Biochemist: Which surface of the target does this binder cover?

Structural biologist: The target is bacterial peptide deformylase, which removes the formyl group from newly made proteins. The binder, a 66-residue miniprotein, lies across a patch of strands and loops flanked by helices. All structures and outcomes here come from computation, not experiment.

Biochemist: The target sequence is: MALLEIRVYPDKVLREKARPIDTVDRSVRRLINNMAETMYDAPGIGLAANQVGEALRVILVDLQREDDDHGLITLVNPEIVKAEGEVVWEEGCLSVPDYFSPVKRFETVTVRGRDPDGNPREIHASGLLAVALQHEIDHLEGRLFIDLLNPIKRDMFKRRWKKRLKEAQG

The starting binder, our first parent, is: MKEKIEKIIEQFSSFNKKLKLEYDEEKDEVIVRFGNQEQIVDLKTKKVKGKADWDLGEQMLERILE

Each variant is compared with the parent, the best design so far. Binder Q11, in the first helix, hydrogen-bonds to the backbone of target V88 and rests against W89 and E90. Would I regret ordering Q11M?

Structural biologist: Not really; predicted binding is about unchanged. Methionine keeps both neighbors and makes a backbone hydrogen bond to target W89, while binder N16 gains one to target G92. These may offset the lost bond. The parent stays.

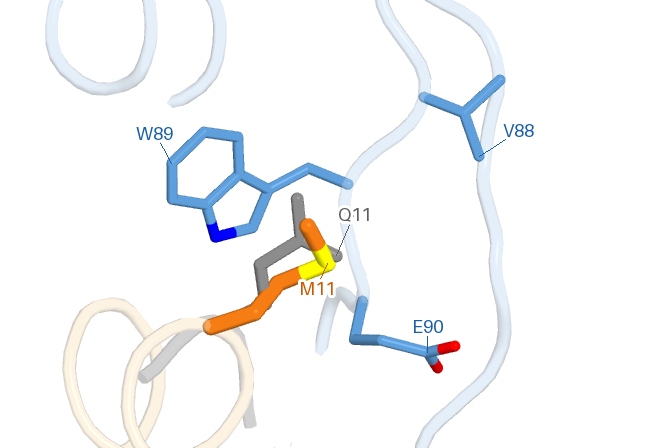
Q11M beside target V88, W89 and E90, with the old side chain gray, the new one orange and target residues blue. Here and below, any dashes link polar atoms that lie close in one sampled model; the discussion ignores those that don't recur across predictions.

Biochemist: Binder D55, in a loop, forms a salt bridge with target R160. Is D55Y a worse binder than the parent?

Structural biologist: Yes, it is predicted to bind far worse, with no reliable pose. Losing the negative charge beside an arginine is the likely cost, perhaps compounded by tyrosine's bulk.

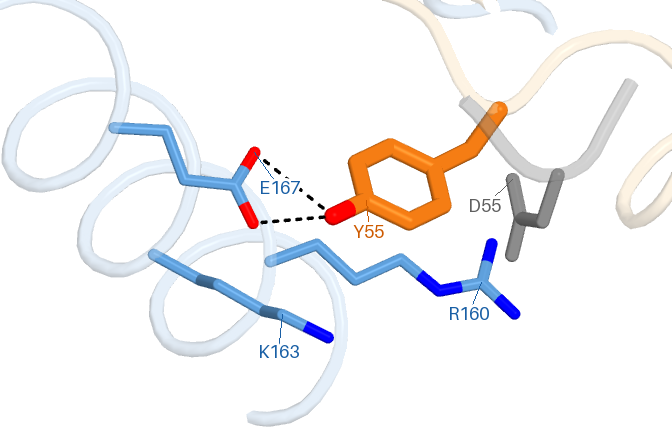
D55Y with target R160, K163 and E167.

Biochemist: Binder F15 nestles among target I45, W89, E91, G92, L128, V131 and H135. Combine F15D with D55L, at the salt bridge. Which binds more tightly, variant or parent?

Structural biologist: The parent, by a wide predicted margin, and the variant's placement is uncertain. Burying a charge in a largely hydrophobic pocket and removing a salt bridge could each be responsible.

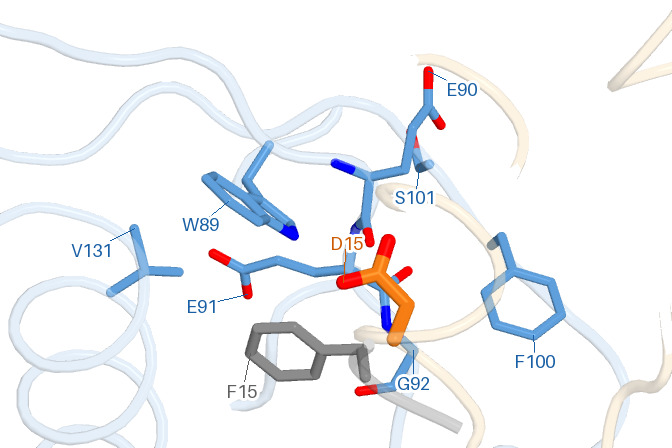
F15D laid onto the parent's pose, near target W89, E90, G92 and V131.

Biochemist: Binder F12 lies against target E90 and F100. Does F12H, together with F15L in the pocket, tighten or loosen the complex?

Structural biologist: It greatly loosens the modelled complex, leaving no trustworthy pose. Leucine may underfill the pocket, but I can't separate that from the histidine's effect.

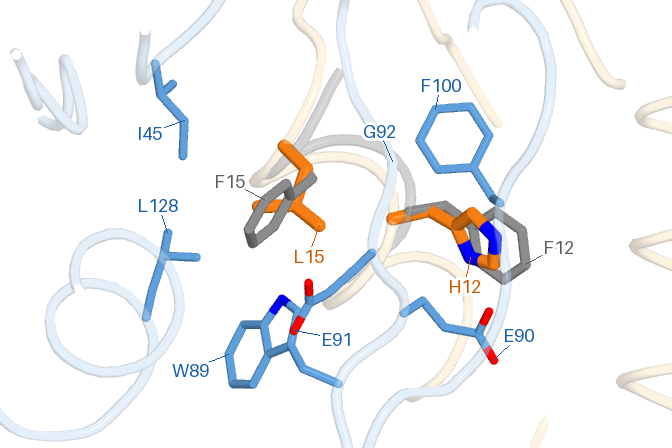
F12H and F15L with target I45, W89, E90, F100 and L128.

Biochemist: Back to the bridge with target R160. Does D55E leave binding increased, decreased or unchanged?

Structural biologist: Essentially unchanged, in the prediction. Glutamate keeps the salt bridge, so the charge seems to matter more than the exact length. We keep the aspartate.

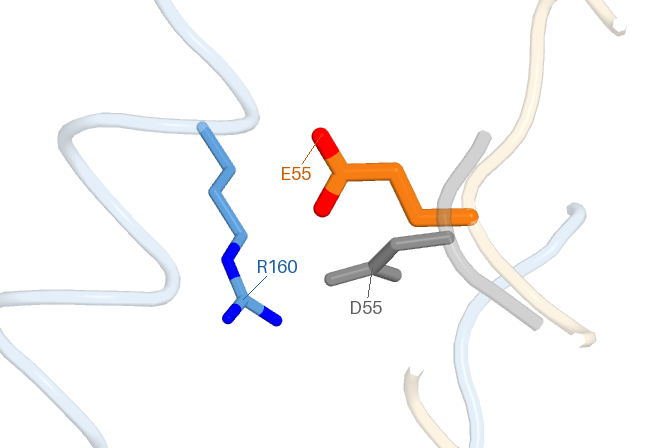
D55E beside target R160.

Biochemist: And D55V, which puts a small, branched side chain at that bridge? Would I regret it?

Structural biologist: Probably; predicted binding gets worse, and the pose is unreliable. Valine cannot pair with arginine, and its small size suggests bulk wasn't tyrosine's only problem.

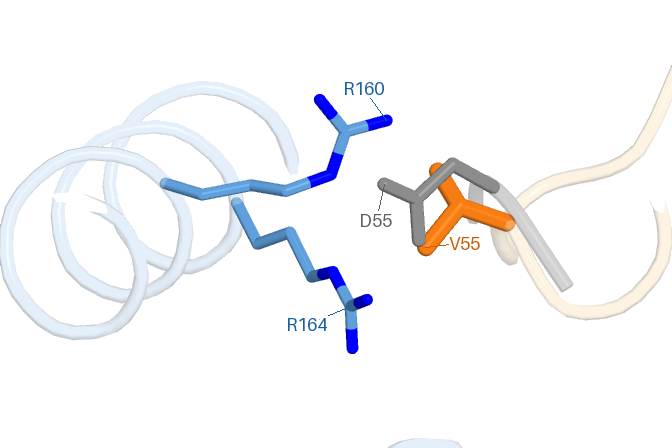
D55V with target R160 and R164.

Biochemist: Binder R63, in the second helix, touches target P102 and forms a salt bridge with E90. With R63D, plus D55A opposite target R160, is the binder worse?

Structural biologist: Yes, far worse by prediction, without a dependable pose. Both bridges lose their binder partners, and D63 would face another acid. Either swap could account for it.

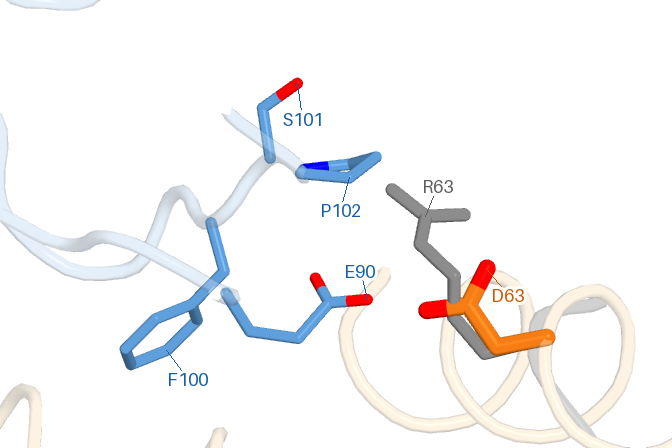
R63D laid onto the parent's pose, near target E90, F100, S101 and P102.

Biochemist: Binder W54, in a loop, leans on target D98. Which binds more tightly, W54Y or the parent?

Structural biologist: The parent is predicted to, by far, and the variant can't be placed with confidence. That one contact doesn't explain so large a loss. Perhaps tryptophan also supports the loop carrying binder D55.

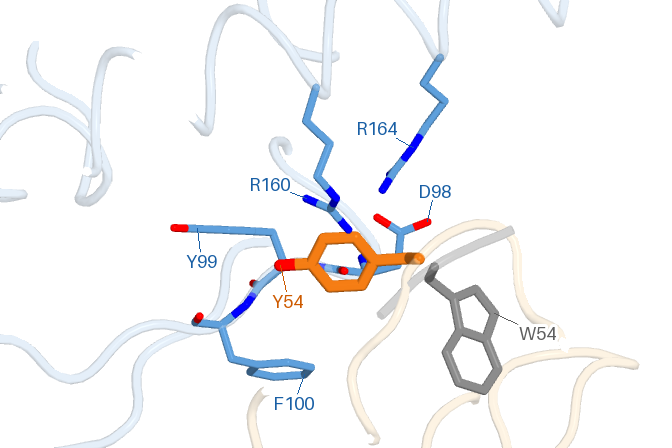
W54Y laid onto the parent's pose, near target D98, Y99, F100 and R160.

Biochemist: Binder L56, in the second helix, sits against target D98 and F100. Does L56R, with F15I in the pocket, tighten or loosen things?

Structural biologist: It loosens the modelled complex, and the pose is doubtful. Isoleucine offers the pocket less surface, and arginine replaces a hydrophobic contact with a charged group. Their shares are unknown.

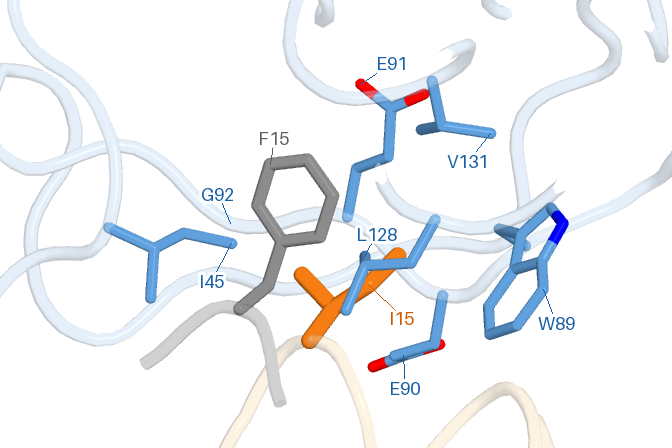
F15I with target I45, W89, L128 and V131.

Biochemist: Now F15W alone, in that pocket lined by target I45, L128 and V131. Is binding increased, decreased or unchanged?

Structural biologist: Greatly increased, the prediction says. Tryptophan keeps the pocket contacts, reaches target F100 and hydrogen-bonds to the backbone of E90. Binder N16 loses target F100, and binder K17 loses target P43 and I45, but a fuller pocket and a bond from the indole NH probably outweigh that. This becomes the parent.

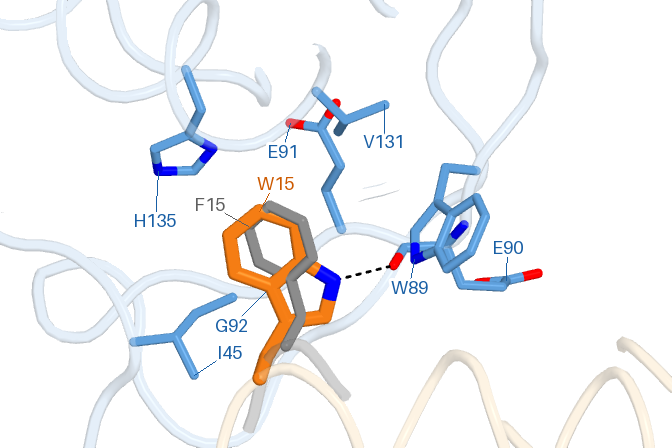
F15W among target I45, W89, E90, V131 and H135.

Biochemist: In this parent, binder loop residue N16 touches target P43, and binder F34, on a strand, grazes target D98. Would I regret N16R with F34Q?

Structural biologist: No, predicted binding improves. R16 lies against target L94 and F100, and Q34 hydrogen-bonds to target D98, although binder W15 loses its F100 contact. An amide plausibly suits an acid better than a phenyl ring does, but neither swap is tested alone. Both carry forward.

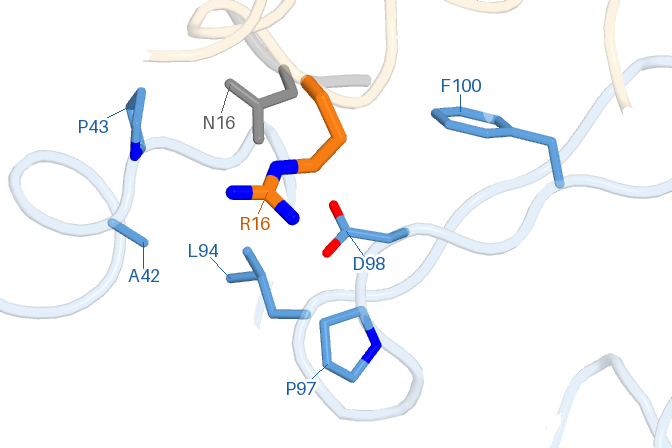
N16R with target P43, L94, D98 and F100.

Biochemist: Binder Q11 now touches target W89 and E90 and hydrogen-bonds to the E90 backbone. Is Q11M worse than this parent?

Structural biologist: Yes, it is expected to bind worse. Methionine keeps the packing, but this time nothing replaces the hydrogen bond. That may be why a swap tolerated earlier now has a cost.

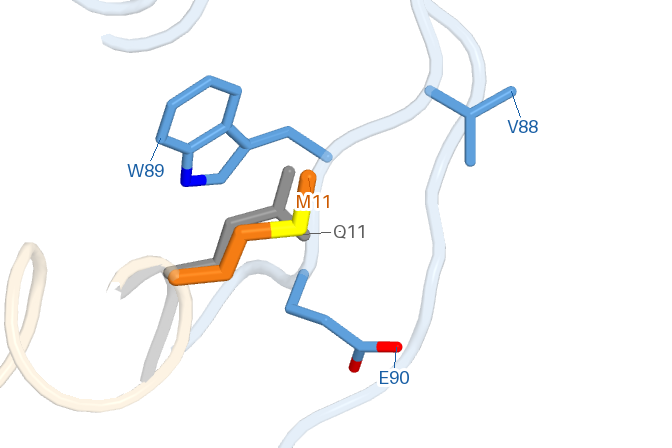
Q11M with target V88, W89 and E90.

Biochemist: Binder K18, in a loop, contacts target P43. Which binds more tightly, K18R or the parent?

Structural biologist: Neither; they look equivalent in the model. Arginine keeps P43 and adds hydrogen bonds to the backbone of target D41 and A42. Such bonds may gain little over bonds to water. Lysine stays.

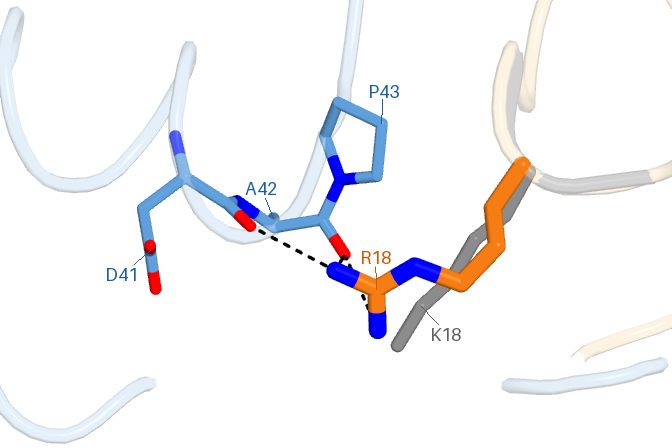
K18R with target D41, A42 and P43.

Biochemist: Binder L56 still rests on target D98 and F100. Does L56T tighten or loosen the complex?

Structural biologist: It loosens the computed complex. Threonine only brushes those residues, so it is probably too short and polar to cover the F100 ring as leucine does.

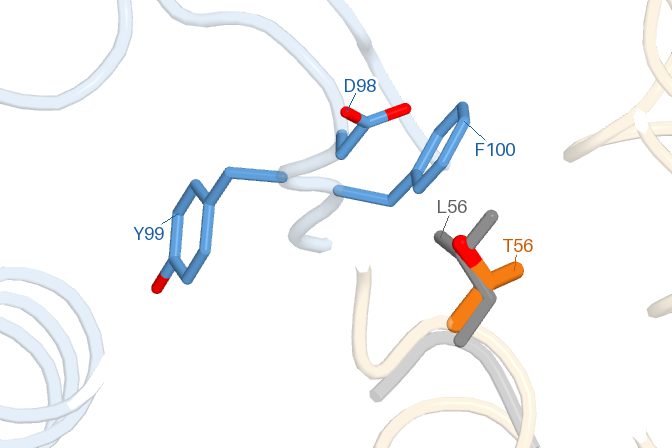
L56T with target D98, Y99 and F100.

Biochemist: Take F12P, where the binder's first helix meets target E90 and F100. Increased, decreased or unchanged?

Structural biologist: Predicted binding is sharply decreased. Proline touches the same two residues, so the contacts don't explain it. Lacking a backbone NH, it may distort the helix that positions binder W15.

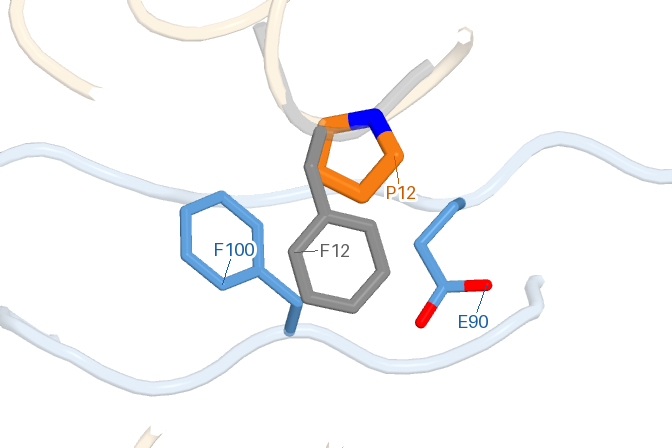
F12P with target E90 and F100.

Biochemist: Would I regret F12R, against the same two target residues?

Structural biologist: No, it improves predicted binding. Arginine keeps both contacts and adds a salt bridge with target E90, which binder I8 now touches too. Binder R16 loses its contact with target F100, and binder R63 its hydrogen bond to that backbone. The likely advantage is a long chain that packs while its tip pairs with the acid. This is the new parent.

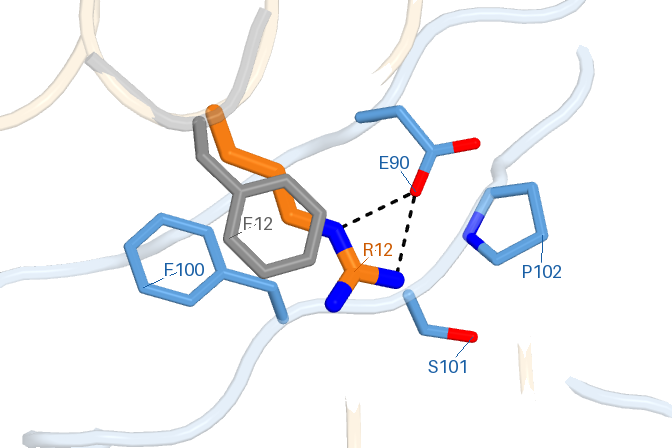
F12R with target E90, F100, S101 and P102.

Biochemist: Next is Q11N with R12F, changing both the hydrogen bond to target E90's backbone and the bridge to its side chain. Is that a worse binder?

Structural biologist: Yes, much worse in the prediction. N11 loses that bond and target W89, while F12 packs without a bridge. Binder I8 leaves target E90 and binder E66 loses a bridge to target K153, though binder R16 and K17 pick up target F100 and P43. Undoing F12R should cost something, and the size of the drop suggests asparagine is also too short.

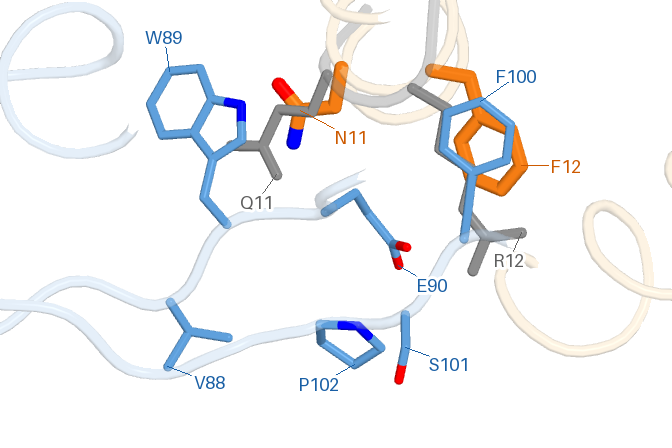
Q11N and R12F with target V88, W89, E90 and F100.

Biochemist: In the current parent, binder R16 forms a salt bridge with target D98. Which binds more tightly, R16H or the parent?

Structural biologist: Neither; predicted binding is about the same. Histidine gives up the bridge and only skims target P43, G44 and F100, so the bridge seems dispensable. That hints that F34Q mattered more in the earlier pair, without proving it. Arginine stays.

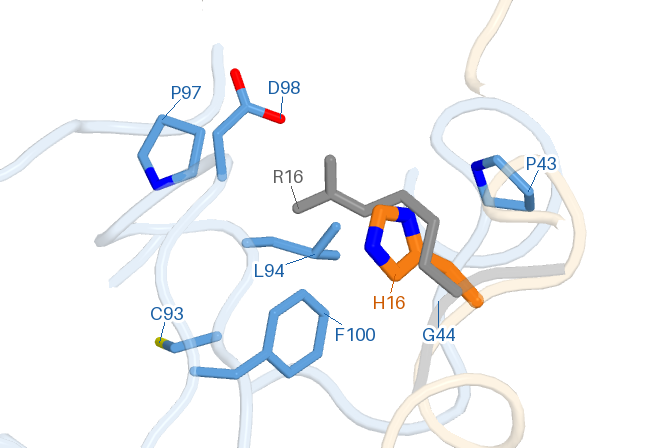
R16H with target P43, G44, D98 and F100.

Biochemist: Binder Q59, in the second helix, hydrogen-bonds to the backbone of target D98 and F100 and touches Y99 and R160. Does Q59M tighten or loosen the complex?

Structural biologist: It loosens the modelled complex. Methionine lies against target Y99, F100 and R160, but both hydrogen bonds vanish, and binder W15 loses target A132. Packing apparently can't replace an amide that satisfies the backbone.

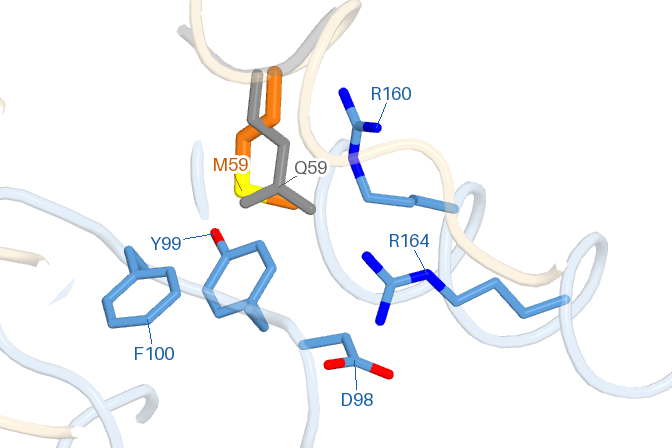
Q59M with target D98, Y99, F100 and R160.

Biochemist: Which design comes out best overall?

Structural biologist: The one carrying F12R, F15W, N16R and F34Q. It has a confidently modelled interface and is predicted to bind far better than the start.

Its sequence is: MKEKIEKIIEQRSSWRKKLKLEYDEEKDEVIVRQGNQEQIVDLKTKKVKGKADWDLGEQMLERILE

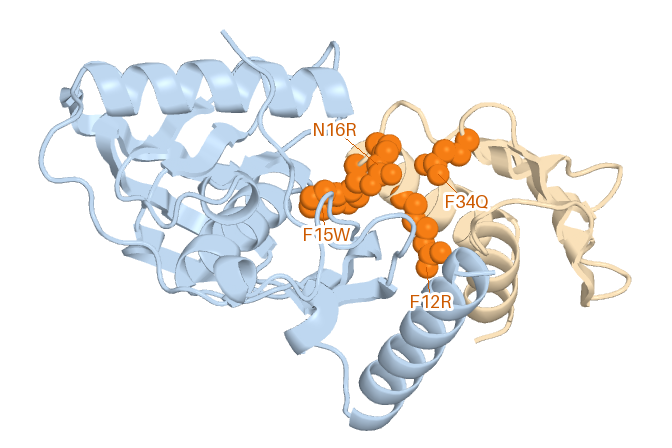
The final complex, with the target pale blue, the binder pale orange and side chains that differ from the start as orange spheres.

Biochemist: So what does this target want from a binder?

Structural biologist: The predictions favor tryptophan at binder position 15, filling the pocket around target I45, L128 and V131 and bonding to the E90 backbone. They favor arginine at binder 12 for target E90, alongside R63, which is changed only in a pair. Binder 55 needs an acid facing target R160. Glutamines at binder 11 and 59 suit the target's backbone, while binder W54 and L56 cover target D98 and, for the leucine, F100. Binder Q34 may help at target D98, and binder 16 and 18 tolerate the swaps tried.

The predictions argue against proline in the first helix, an uncharged residue at binder 55, smaller side chains at 54 or 56, and trading those glutamines for methionine. Smaller residues at binder 15 look unfavorable too, though each comes with a second swap.